Researcher: The starting design is this nanobody: QLQLVESGGGLVQAGGSLRLSCTASGSYILMGWFRQGPGKEREFVAVISVASGSTYYVDSVKGRFTISRDNAKNTLYLQMNSLKSEDTAVYYCAATTSIYSAFLTYWGKGTRVTVSS

Its target is a tetratricopeptide repeat protein from Gammaproteobacteria: MNSEELYKKAMELESKCEHKAAISTYKEIVKKSNDPRHFIAFGVCLQKCGHWKQSIEVLESGIALKPHYCEGDARLFLAKALFKSGKKGLAIKQWQHVSKMQPEYPSYESVQNEAKKMLAQNA

How do they fit together?

Modeller: With each chain numbered sequentially, binder Y100 meets target D73, F77 and V111, and binder F103 meets target V44 and F77. Both belong to the CDR3 loop, which lies against the target's helices. Binder F34, F44, V47 and Y56 cover the target around Y69 and P106. All structures and changes in binding here come from computation, not measurement.

Researcher: With that design as the reference, what does the substitution Y100->N do?

Modeller: The design is predicted to bind much more weakly. Tyrosine rests against target D73, F77 and V111 and hydrogen-bonds to E114, whereas asparagine yields no reliable pose. A small amide probably cannot cover this partly nonpolar patch as a ring does.

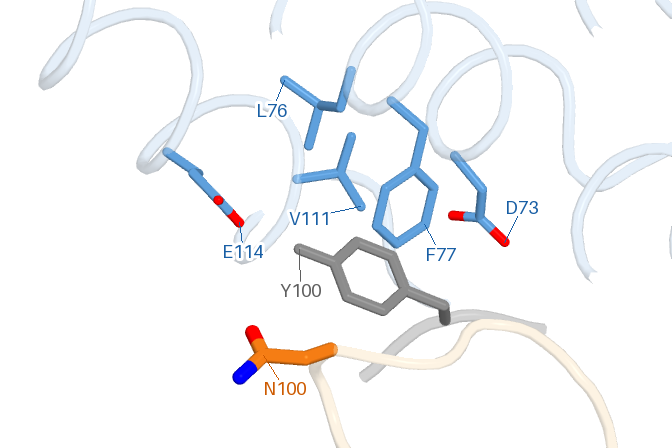
Y100->N laid onto the reference pose, with the old side chain gray, the new one orange, and target D73, F77, V111 and E114 blue. In every panel, a dashed line is a polar contact in that particular model; some don't hold up in repeat predictions, and the text doesn't count them.

Researcher: And L30->T, in CDR1?

Modeller: Predicted binding is far weaker. Leucine touches target S107, and with the shorter, more polar threonine the binder cannot be placed with confidence. That contact alone hardly explains so large a loss.

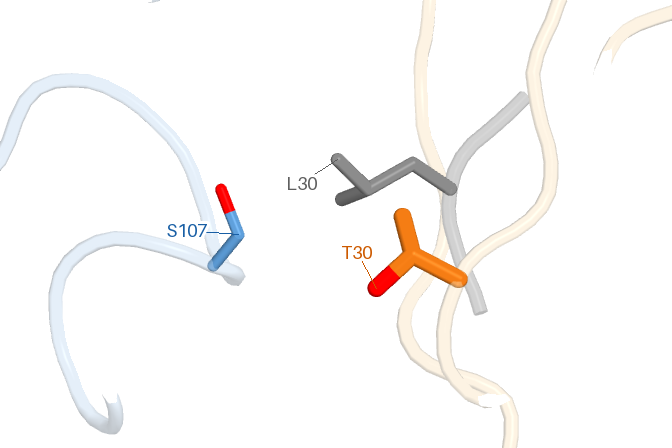
L30->T beside target S107.

Researcher: What about Y56->T, just after CDR2?

Modeller: That design is predicted to bind much more weakly. Tyrosine lies across target Y69, Y105 and P106; threonine leaves the pose uncertain. It may give up the ring's packing and offer nothing in exchange.

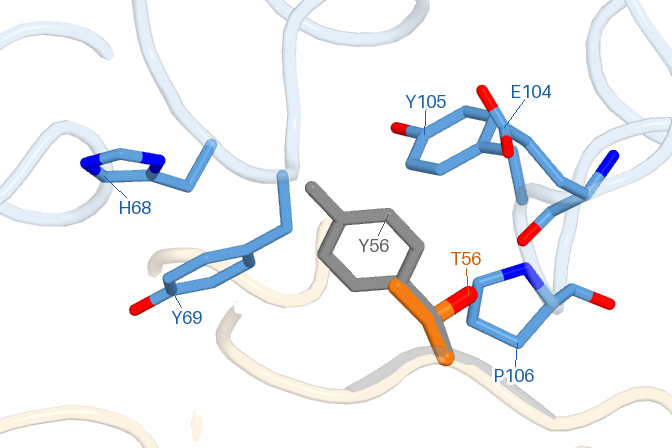
Y56->T laid onto the reference pose, near target Y69, Y105 and P106.

Researcher: And Y56->R?

Modeller: It is predicted to bind more weakly. Arginine lies against target E104 and Y105 and hydrogen-bonds to the H68 backbone, but leaves Y69 and P106. Binder T105 also loses target Y7. The new contacts apparently do not repay those losses.

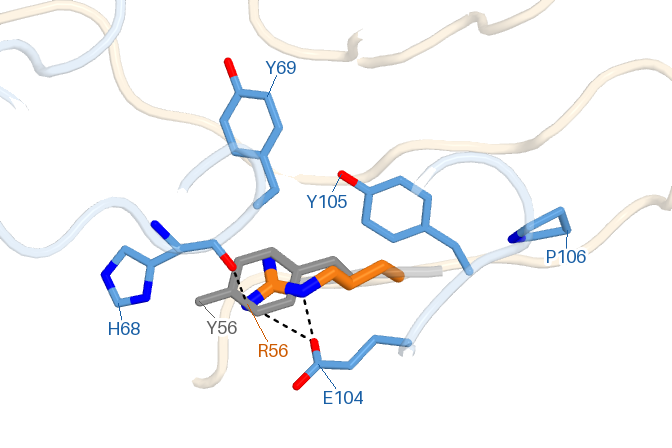
Y56->R among target H68, Y69, E104, Y105 and P106.

Researcher: How does F103->W in CDR3 fare?

Modeller: Weaker binding is predicted. Phenylalanine fits against target V44 and F77, while tryptophan gives no dependable pose. Its larger ring system may be too bulky for that hydrophobic site.

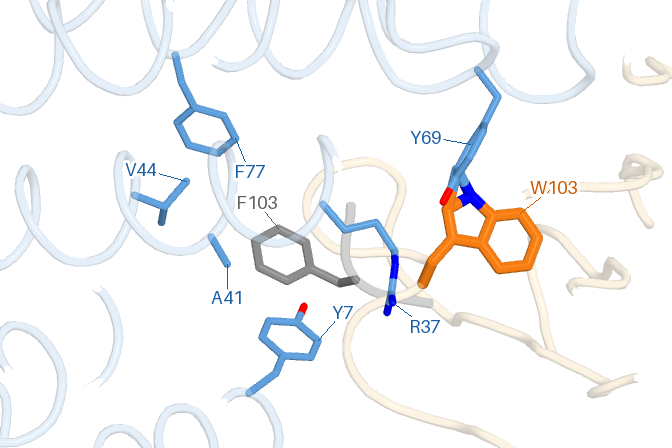
F103->W with target A41, V44 and F77.

Researcher: Next door, what about L104->D?

Modeller: The design is expected to bind far more weakly, and its placement is unresolved. Leucine hydrogen-bonds to target R37 through its backbone, which aspartate also has, so the contacts leave this unexplained.

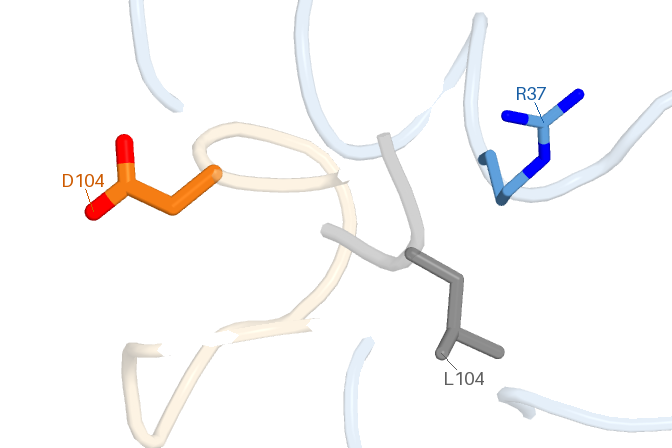
L104->D laid onto the reference pose, beside target R37.

Researcher: What does S52->T do in CDR2?

Modeller: Predicted binding is about the same. Neither residue keeps a hold on the target, so the extra methyl group probably has little to act on. The starting design remains the reference.

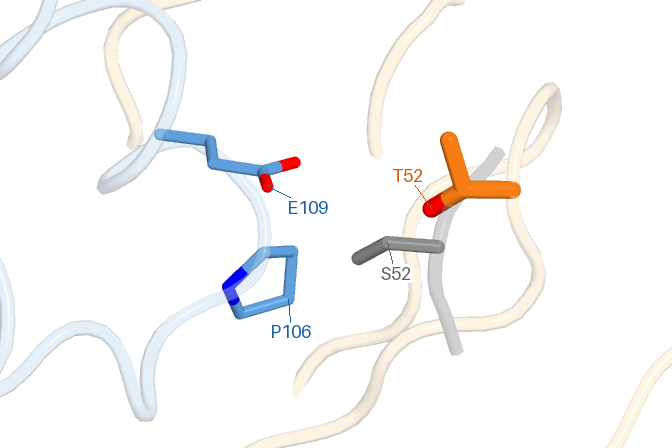
S52->T with target P106 and E109.

Researcher: Back in CDR3, what about S101->H?

Modeller: It is predicted to bind more weakly. Serine touches target Y69, and its backbone hydrogen-bonds to D73. Histidine instead meets target V44 in a shifted pose, and binder Y100, T105 and W107 lose contacts with target E114, Y7 and E4 respectively. Histidine seems too large for the original site.

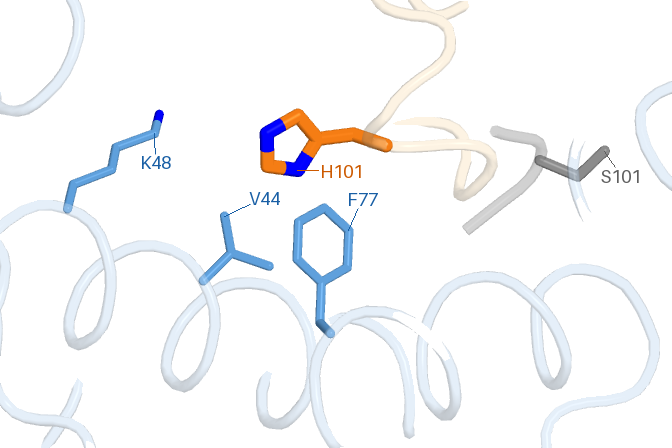
S101->H with the old binder laid onto the new pose, near target V44, K48 and F77.

Researcher: And A51->S, in CDR2?

Modeller: This design is predicted to bind more tightly and becomes the reference. Neither alanine nor serine touches the target consistently. Elsewhere, binder Y56 gains a hydrogen bond to target H68, and binder Y100 loses its bond to target E114. The hydroxyl may act through loop shape, though the contacts do not settle that.

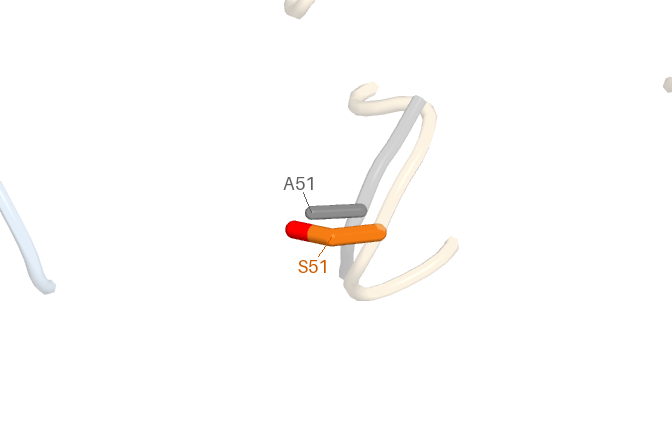
A51->S, with no target residue near enough to draw.

Researcher: With S51 kept, what about S101->V?

Modeller: Tighter binding is predicted, so valine joins S51 in the reference. Serine here hydrogen-bonds to target D73 and the Y69 backbone. Valine keeps the bond from its own backbone to D73 and nestles against target Y69 and Y105, aromatic neighbours that plausibly suit a nonpolar side chain. Binder E41, S49 and Y106 also pick up target N34, P106 and E4 respectively, while binder R42 and Y56 release target E4 and H68.

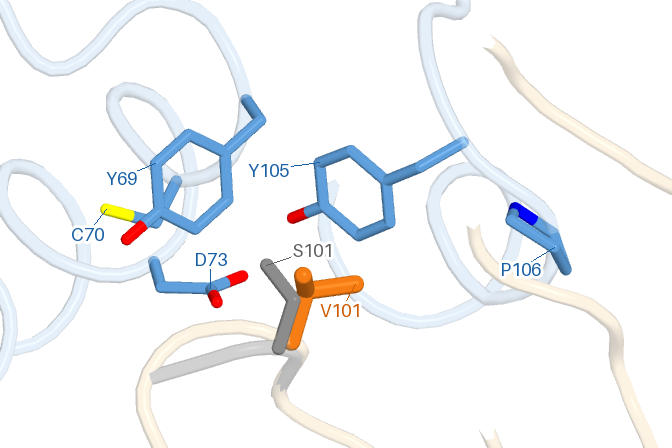
S101->V among target Y69, D73 and Y105.

Researcher: How does V101->P compare?

Modeller: Predicted binding is essentially unchanged, and valine stays. Proline still touches target Y69 and Y105 but, lacking an amide hydrogen, loses the backbone bond to D73. Binder T105 gains target Y7, while binder E41 leaves target N34. Compact nonpolar packing may matter more here than that bond.

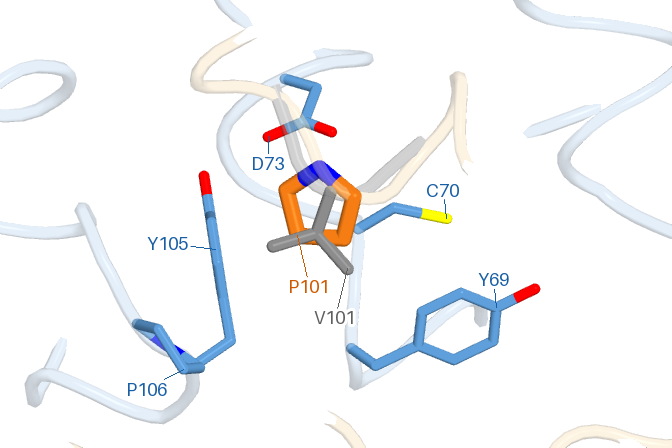
V101->P with target Y69, D73 and Y105.

Researcher: What does Y56->G do?

Modeller: The design is predicted to bind more tightly and becomes the reference, carrying S51, G56 and V101. Tyrosine leans on target Y69, E104 and Y105, while glycine only grazes E104, Y105 and P106. The backbone of binder Y57 now hydrogen-bonds to target Y105, although binder I99 and V101 lose contacts with target S107 and Y105. Removing the side chain may let the backbone approach in a way threonine or arginine would not, though those were compared in an earlier background.

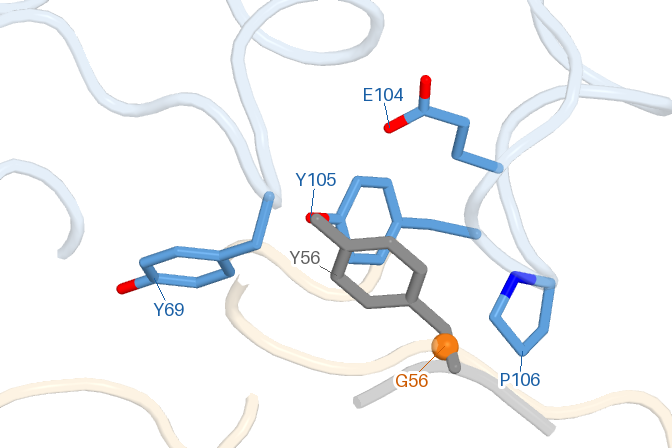
Y56->G near target Y69, E104, Y105 and P106.

Researcher: And G56->F?

Modeller: Binding is predicted to weaken. Where glycine only brushes the surface, phenylalanine presses on target E104 and Y105. The contacts of binder I99 and V101 return, but binder Y57 and F44 lose their hold on target Y105. That fits the idea that a side chain obstructs the backbone's approach.

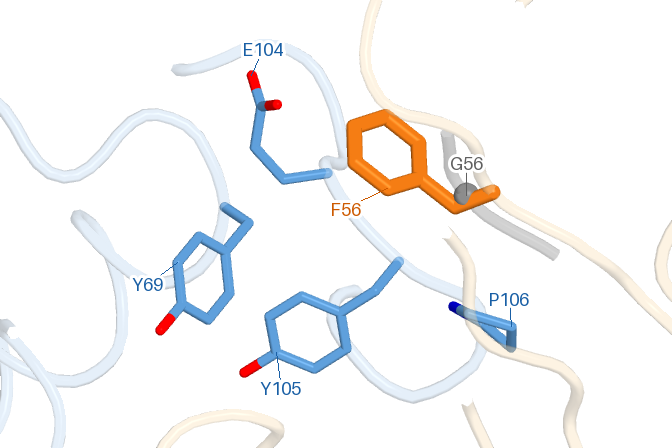
G56->F beside target E104 and Y105.

Researcher: What about Y100->A?

Modeller: It is predicted to bind far more weakly. Tyrosine covers target D73, F77 and V111, and with alanine no trustworthy placement emerges. A methyl group presumably leaves that patch bare.

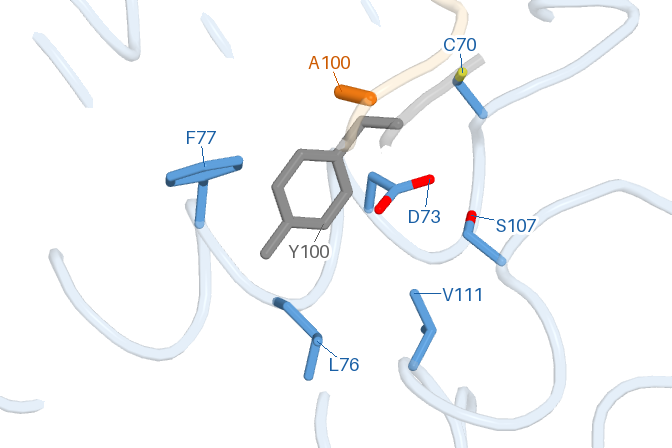
Y100->A with target D73, F77 and V111.

Researcher: How does V101->S fare in this background?

Modeller: Much weaker binding is predicted. Valine touches target Y69, C70 and S107. Serine keeps Y69 and the backbone bond to D73, and hydrogen-bonds to S107, but loses the packing against C70 and S107. Binder Y106 and W107 also release target K8 as contacts around target E4 and Y7 rearrange. A polar bond seems a poor replacement for nonpolar bulk here.

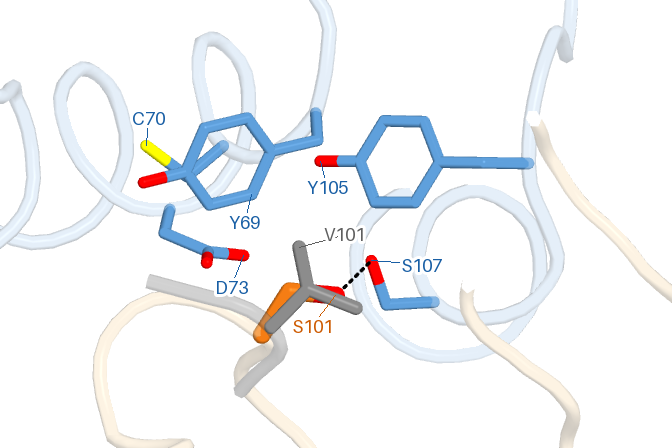
V101->S among target Y69, C70, D73 and S107.

Researcher: And Y100->H?

Modeller: It is predicted to bind about as tightly, so the reference keeps tyrosine. Histidine loses target V111 but still lies against D73 and F77, adding a hydrogen bond to D73. Taken with asparagine and alanine, this suggests that an aromatic ring is what counts.

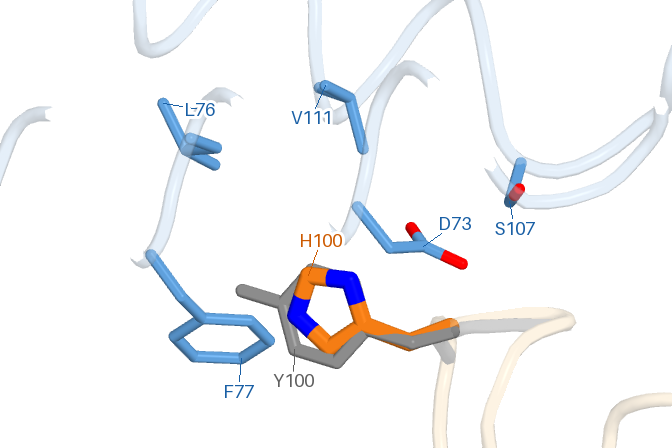
Y100->H with target D73, F77 and V111.

Researcher: Which design ranks highest overall?

Modeller: A51->S/Y56->G/S101->V, which has a confidently modelled interface and is predicted to bind far more tightly than the start: QLQLVESGGGLVQAGGSLRLSCTASGSYILMGWFRQGPGKEREFVAVISVSSGSTGYVDSVKGRFTISRDNAKNTLYLQMNSLKSEDTAVYYCAATTSIYVAFLTYWGKGTRVTVSS

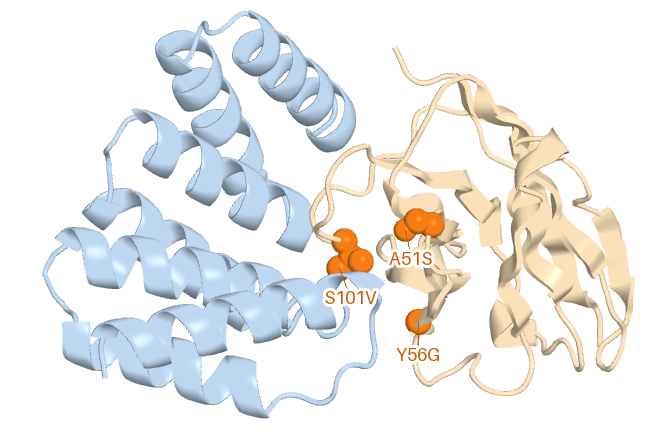
The whole final complex, target pale blue and binder pale orange, with the side chains that differ from the start as orange spheres.

Researcher: What does this target want from a binder?

Modeller: The predictions favor an interface carried by CDR3. That means an aromatic ring at binder position 100 against target D73 and F77, compact nonpolar valine or proline at 101 against target Y69, and phenylalanine at 103 against target V44 and F77. The loop's backbone bonds to target D73 and R37.

Outside CDR3, they favor glycine at 56, which seems to let the neighbouring backbone reach target Y105. They also favor serine at 51 and leucine at 30 and 104, for reasons the contacts leave unclear. They argue against asparagine or alanine at 100, serine or histidine at 101, tryptophan at 103, aspartate at 104, threonine at 30, and threonine, arginine or phenylalanine at 56.